# A nanobody interface on a mycobacterial class-III aminotransferase

The surface covered by this nanobody spans one side of a helix, several strands and the adjoining loops of a *Mycobacterium* aminotransferase class-III family protein. Structures and outcomes are all computed, and no statement about binding has been checked by experiment.

Target sequence: MIEADGLIARAAEYGRYLRARLDELAAEFPGLVLDVRGRGLMCAFSLPTTTDRDELIRRLWQRRVIVLPSGSDSVRFRPALTVSRAEIDEAAEAVRHAVEDLA

Starting nanobody: QVQLQESGGGLVQAGGSLRLSCAASGSDRIPDMTGWYRQAPGKQRELLASIFGPDLINYADSVKDRFTISRDNAKNTVYLQINSLKPEDTAVYYCNSILQVSEYRDEEYWGQGTQVTVSS

Predicted starting complex, target first:
């Protein structure tokens, strides 16, 4: 019971951390990182075009960050429940680099 | 309810080729991602190739010149053609599939794996 509650609380905390890192990217790239949203560790954002979205997926894949297509213009994260803060920082930095290359 | 079945593994001499198959049942939907992974004893599972949606394909640098992923929608099957095999390619090969079932929920499915053994 308590151990299960600990994993759930940790996932919520780290989901908020991932969301905050994406909100920072939206502020830095307001024309490219759009509609940041999420529920727990499942966070998403949109790009202006499907072409931009597909290119982001490809660039992140090469940096070993897997995001999934969602609808026509969005990507979606699926980190493991055991994701570390360092892994979230690496993913956010990979997104930053990929978005810079789109600009 | 989605089930994935890998096949096509086996014992092959170095320099040979195999075609691995990942047949899906329980859904006609094209997954958001289908990926091929491998895991050798004592090593972490390695992502080799993927198809996102209908045709966005990626390969790991270590295999991009030798491996080809493809899909046959009529058979609901994803293939991995693995050429110029080396003893270091010996591993269990797995496919997986990710389908979005709601805005914030995915389901992930894995096959049982197929053994590839490359002799020198």
């Amino acid at each position: 019971m308590i151990e299960a509650d600990g994993l759930i609380a940790r996932a919520a905390e780290y989901g908020r951390y991932l969301r905050a890192r994406l909100d920072e990217l939206a502020a830095e790239f307001p024309g490219l990182v759009l509609d940041v949203r999420g529920r727990g560790l499942m966070c998403a954002f949109s790009l202006p075009t499907t072409t931009d979205r597909d290119e982001l997926i490809r660039r992140l894949w090469q940096r070993r960050v897997i995001v999934l297509p969602s609808g026509s213009d969005s990507v979606r994260f699926r980190p493991a429940l055991t994701v570390s803060r360092a892994e979230i920082d690496e993913a956010a930095e990979a997104v930053r680099h990929a978005v810079e290359d789109l600009a | 309810q989605v089930q994935l079945q890998e096949s096509g593994g086996g014992l092959v001499q170095a320099g040979g080729s195999l075609r691995l198959s990942c047949a899906a049942s329980g859904s006609d939907r094209i997954p958001d991602m289908t990926g091929w992974y491998r895991q050798a004893p004592g090593k972490q599972r390695e992502l080799l190739a993927s198809i996102f949606g209908p045709d966005l394909i990626n390969y790991a640098d270590s295999v991009k010149d030798r491996f080809t992923i493809s899909r046959d929608n009529a058979k609901n099957t994803v293939y991995l053609q693995i050429n110029s095999l080396k003893p270091e390619d010996t591993a269990v090969y797995y496919c997986n599939s990710i389908l979005q079932v709601s805005e914030y929920r995915d389901e992930e499915y894995w096959g049982q794996g197929t053994q590839v053994t490359v002799s020198s």

Residues are numbered sequentially along each chain, without an antibody numbering scheme. Every swap is in the binder, and each design is built on and compared with the incumbent, the best design so far.

## Contacts of the three CDRs

Design 1 combines M33F in CDR1 with Y104W in CDR3, leaving a stronger predicted binder. Y104 rests on the target's G38 and R39, whereas the broader tryptophan also covers R37, M42, C43, A44 and R76. F33 keeps the methionine's contact with target L68 but loses I66. The binder's E103 gains a backbone hydrogen bond to target R76, while its D32 loses a salt bridge there. Wider coverage of the strands may explain the gain, although neither swap is tested alone. Both carry forward.

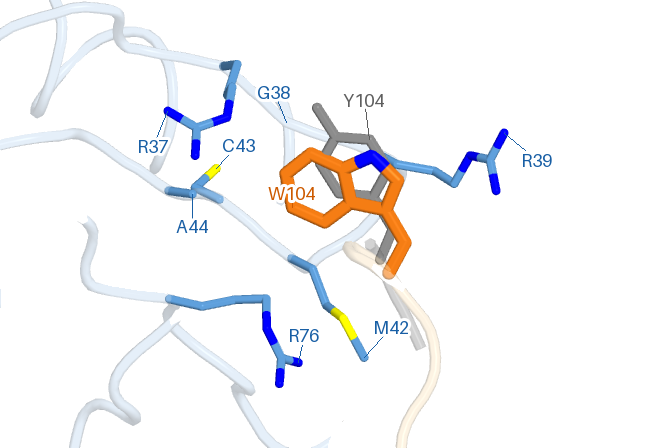
Y104W beside target R37, G38, R39, M42, C43, A44 and R76, with the old side chain gray, the new one orange and target residues blue. Throughout, dashed lines are the polar contacts of just the one model drawn; the description keeps to bonds found in a majority of the models.

Design 2 pairs F52Y and L56F in CDR2, which greatly weaken the predicted interaction. F52 lies against the target's I57, W61, I66 and P69, and tyrosine retains only P69. Position 56 shifts from target D54 and I57 to R58 and W61, and the binder's L47 and S50 lose contact with W61. The added bulk may unseat the loop from the helix.

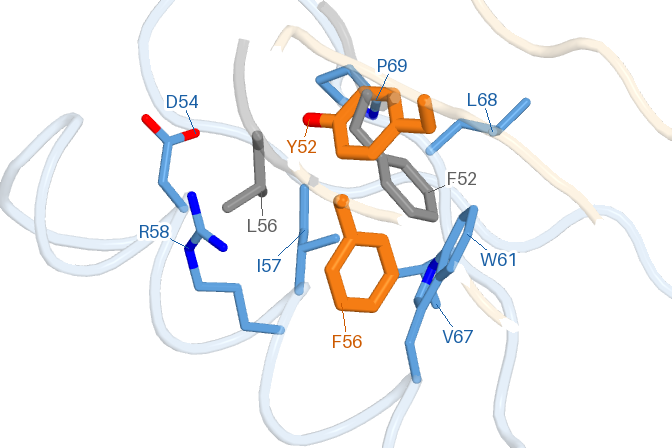
F52Y and L56F near target D54, I57, R58, W61 and P69.

## The target's arginines and their neighbors

Carrying I57M in CDR2 and D106T in CDR3, design 3 forms a much weaker modelled interaction than the incumbent. The binder's position 57 keeps its backbone hydrogen bond to target R58. D106, however, forms salt bridges with target R76 and R78, which neutral threonine only grazes. Lost charge pairing is the likelier cause, though the swaps are not separated.

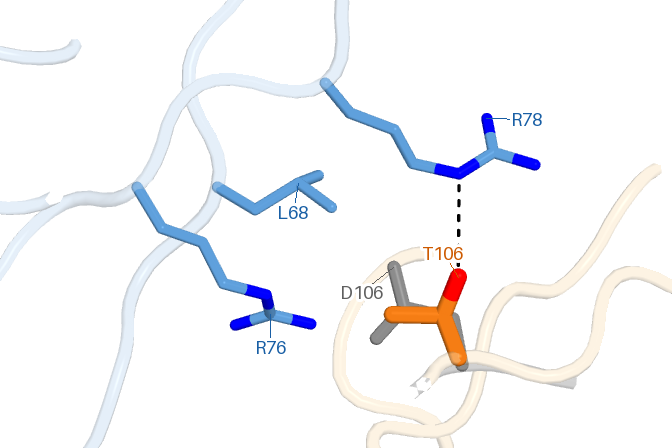
D106T beside target L68, R76 and R78.

In design 4, D106P alone leaves a weaker predicted binder. Proline rests on target M42 and R78 but cannot form salt bridges, and the binder's W104 loses contact with R76. The new packing, including binder L56 against target R58, apparently does not compensate.

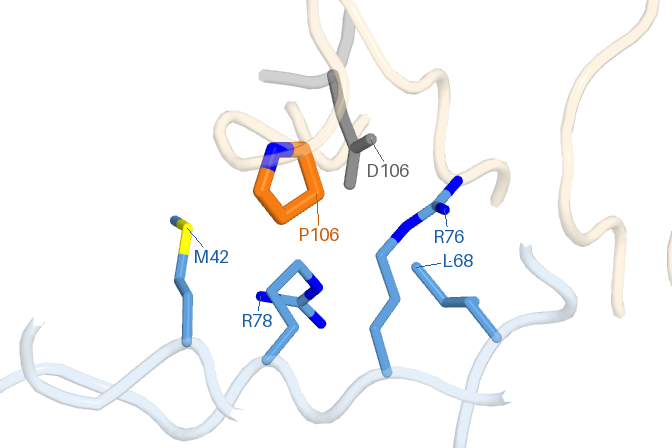
D106P beside target M42, L68, R76 and R78.

The CDR3 swap I98V, in design 5, leaves the predicted interaction essentially unchanged. The smaller valine preserves the hydrophobic contact with target L68 and also touches R78. Target R76 trades partners, engaging the binder's D32 and Q100 in place of E103 and W104. These exchanges seem to cancel, and the incumbent keeps I98.

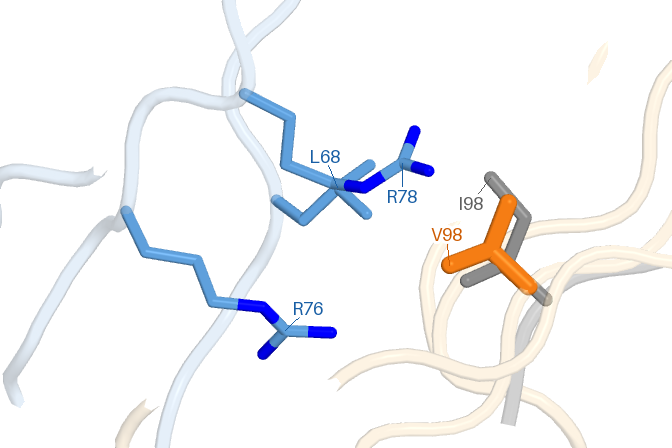
I98V beside target L68, R76 and R78.

With D106N, design 6 is expected to bind more weakly than the incumbent. Asparagine is close to aspartate in shape but uncharged, and it gives up the salt bridges for glancing contact with target M42, L68, R76 and R78. The comparison suggests that shape alone is insufficient here.

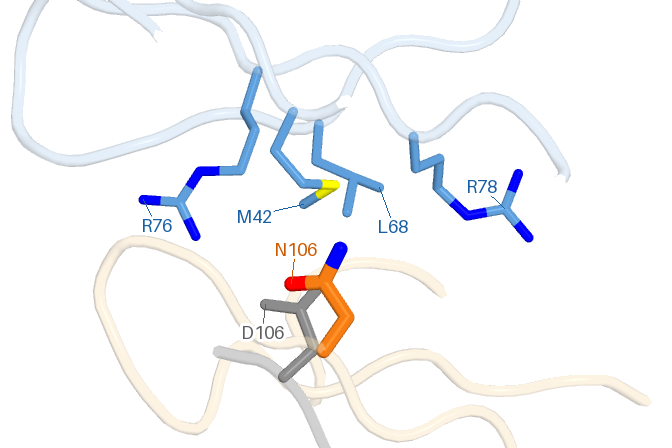
D106N beside target M42, L68, R76 and R78.

Design 7 combines E103N and D106G in CDR3 and is a far weaker predicted binder. The swaps remove the carboxylates that pair with target R37 (from E103) and with R76 and R78 (from D106). The binder can no longer be placed reliably, so its new contacts are unknown and the loss cannot be apportioned.

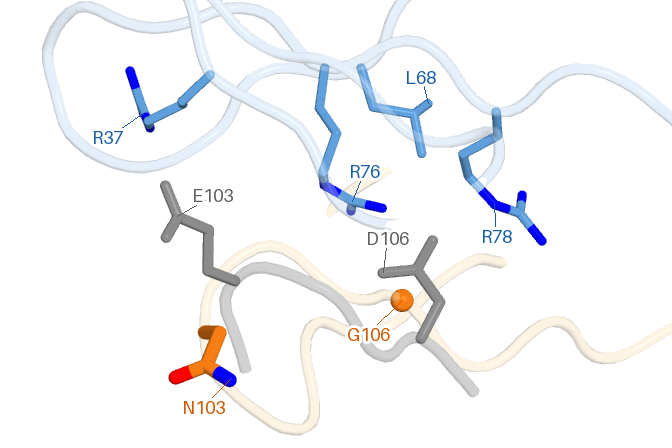
E103N and D106G, laid onto the earlier design's pose, near target R37, L68, R76 and R78.

## CDR2 and the helix

In design 8, S50T has little net effect on the modelled interaction. Serine hydrogen-bonds to target W61, while threonine, with its extra methyl, packs against it instead. The binder's F52 loses target I57, W61 and I66, but its L56 and D55 backbone engage R58. Binder D55 also nears the like-charged target D54. The loop appears to resettle without benefit, and S50 stays.

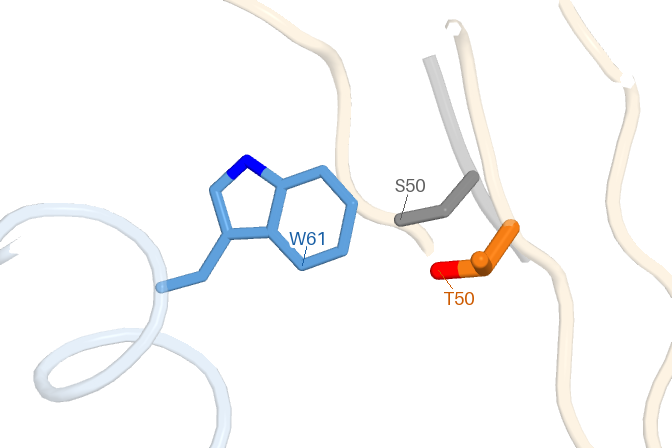
S50T beside target W61.

Carrying F52I, design 9 forms a stronger predicted interaction than the incumbent. Isoleucine keeps the phenylalanine's contacts with target I57 and P69 but gives up W61 and I66. The binder's D32 now touches P69 and regains its salt bridge to target R76, and Q100 hydrogen-bonds to that arginine. E103 and W104 release R76, and S50 loses its hydrogen bond. A compact side chain may let the neighboring loops seat better despite touching less itself. I52 carries forward.

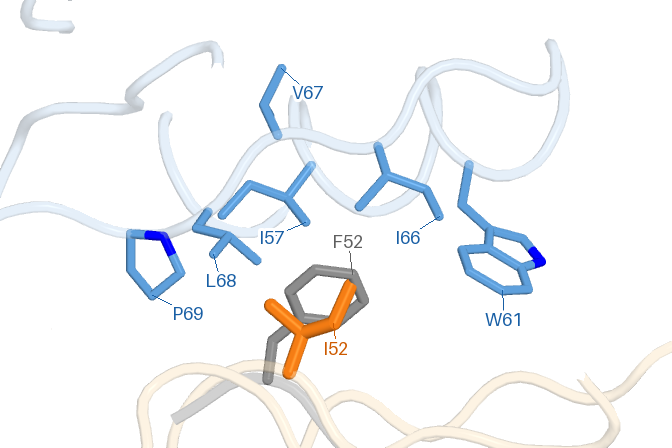
F52I near target I57, W61, I66 and P69.

Design 10 pairs S50L with L56Y, leaving a weaker predicted binder. L50 packs against target W61, which serine only brushes in this incumbent. Y56 keeps the leucine's contact with target R58 but loses I57. Losing that hydrophobic contact may outweigh the gain, although either swap could be responsible.

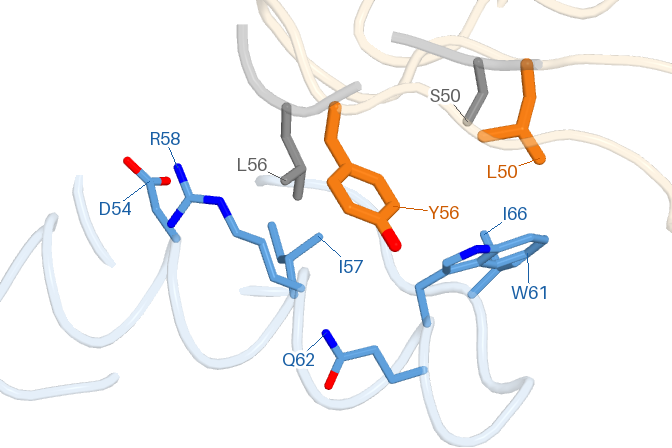
S50L and L56Y near target D54, I57, R58 and W61.

## Around the target's P69, S70 and R76

In design 11, the CDR3 swap Q100Y strengthens the predicted interaction. Glutamine hydrogen-bonds to target S70 and R76, whereas tyrosine simply packs against R76, a type of contact that suits an aromatic ring and an arginine. The binder's E103 takes up hydrogen bonding to S70, F33 reaches target I66, and S50 recovers its bond to W61. The benefit may therefore be spread across the interface. Y100 carries forward.

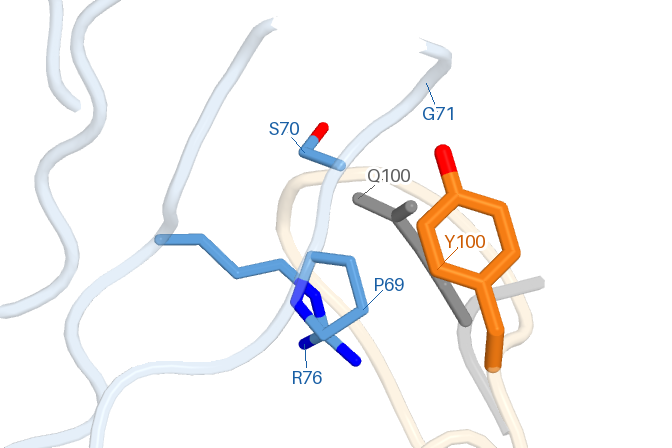
Q100Y beside target P69, S70 and R76.

With the reversion I52F, design 12 has a much weaker modelled interaction than the incumbent. Position 52 keeps target P69 but moves from I57 to L68, and the binder's Y100 gains contacts with L68 and P69. Meanwhile binder D32, F33 and S50 lose their links to target R76, I66 and W61, respectively. As design 9 suggests, a ring at 52 seems to disturb the surrounding contacts.

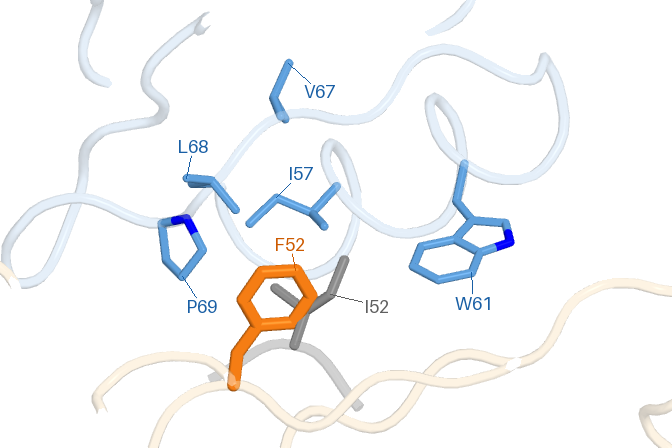
I52F near target I57, W61, L68 and P69.

D106E leaves design 13 a far weaker predicted binder. Glutamate retains the salt bridges to target R76 and R78, so its own contacts do not explain the drop. Elsewhere, the binder's Y100 gains contacts with target L68, P69 and R76, while D32 loses its salt bridge and E103 stops packing on S70. The extra methylene may displace the loop, implying that length matters here as well as charge.

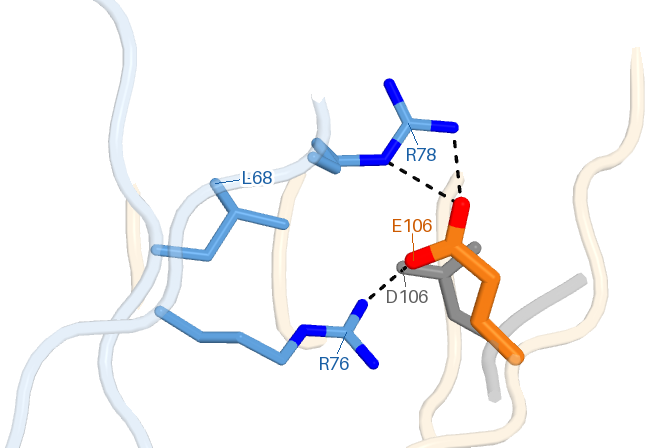
D106E beside target L68, R76 and R78.

In design 14, Y100E weakens the predicted interaction. Glutamate keeps the packing against target R76 and adds a salt bridge, but the binder's D32 loses its own bridge to that arginine. Binder E103 also leaves S70, gaining a backbone hydrogen bond to R76. The new acid seems to compete for an arginine that already has partners.

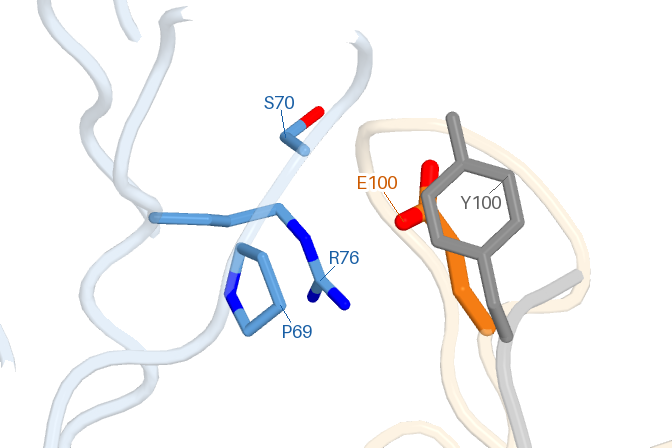
Y100E beside target P69, S70 and R76.

## The flanks of the interface

Carrying L56Y alone, design 15 is expected to bind much more weakly than the incumbent. Leucine rests on target D54 and I57, while tyrosine hydrogen-bonds to D54 and exchanges I57 for R58. Binder E103 gains a backbone bond to target R76, but D32, I98 and E103 lose links to R76, R78 and S70, respectively. These distant losses suggest that the ring shifts the whole binder.

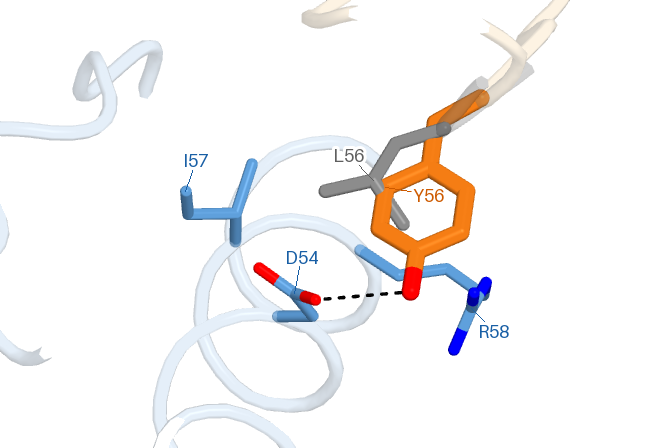
L56Y beside target D54, I57 and R58.

L56F, in design 16, likewise leaves a far weaker predicted binder. Phenylalanine retains target D54 and I57 and adds R58, so neither a hydroxyl nor the loss of I57 explains both aromatic results. Despite new CDR3 contacts with target S70 and R76, binder D32, S50 and I52 lose R76, W61 and P69, respectively. Ring bulk is the plausible common cause.

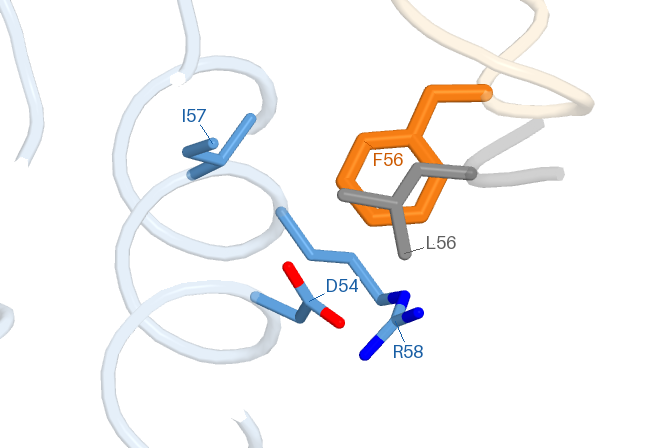
L56F beside target D54, I57 and R58.

In design 17, the CDR2 swap Y59V leaves the predicted interaction about the same. Both side chains only skim target W61 and Q62, and the binder's A60 gains a contact with W61. This peripheral position probably contributes little, and Y59 stays.

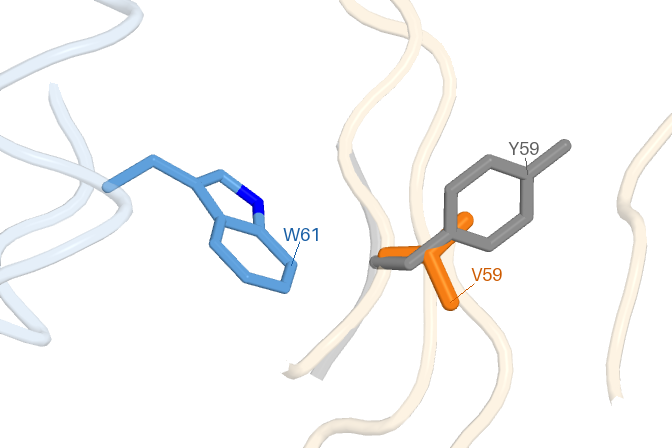
Y59V near target W61.

With E103R, design 18 forms a far weaker modelled interaction than the incumbent. E103 pairs with target R37, packs against A44 and S70, and hydrogen-bonds to S70. The arginine variant has no reliable placement on the target. Repulsion from R37 and the lost salt bridge are likely reasons.

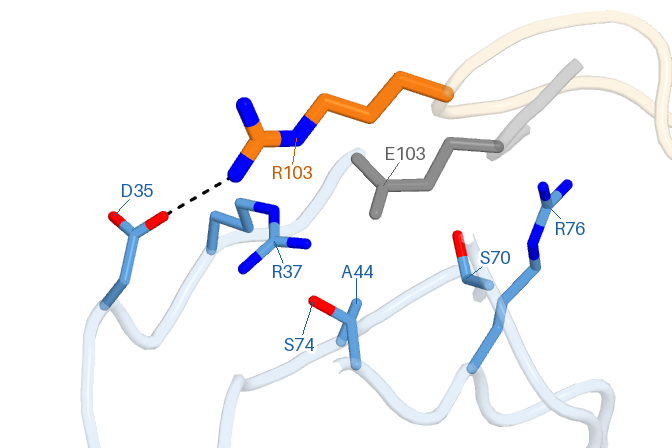
E103R near target R37, A44, S70 and R76.

## The interface as a whole

The best design overall is design 11, carrying M33F, F52I, Q100Y and Y104W. Its interface is modelled with confidence, and its predicted binding is far stronger than that of the starting nanobody.

Final nanobody: QVQLQESGGGLVQAGGSLRLSCAASGSDRIPDFTGWYRQAPGKQRELLASIIGPDLINYADSVKDRFTISRDNAKNTVYLQINSLKPEDTAVYYCNSILYVSEWRDEEYWGQGTQVTVSS

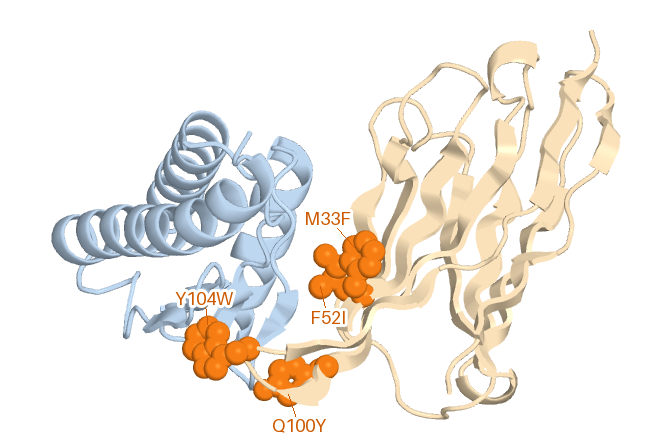
The final complex, with the target pale blue, the binder pale orange and side chains that differ from the start as orange spheres.

Against the target's arginines, the predictions favor precisely placed acids. Binder D106 pairs with target R76 and R78, and E103 with R37, supported by D32 at R76 and E108 at R78. Aromatics suit the same region, with binder Y100 against R76 and W104 across the strands, although W104 is assessed only together with F33, which covers target I66 and L68.

Along the helix, the predictions favor aliphatic side chains, with binder I52 against target I57 and P69, and L56 against D54 and I57. Binder L47, S50 and N58 complete the contact with target W61. Threonine at binder position 50 and valine at 59 or 98 are tolerated without gain. The predictions disfavor rings at binder positions 52 and 56, a neutral or longer residue at 106, a positive charge at 103 and an additional acid at 100.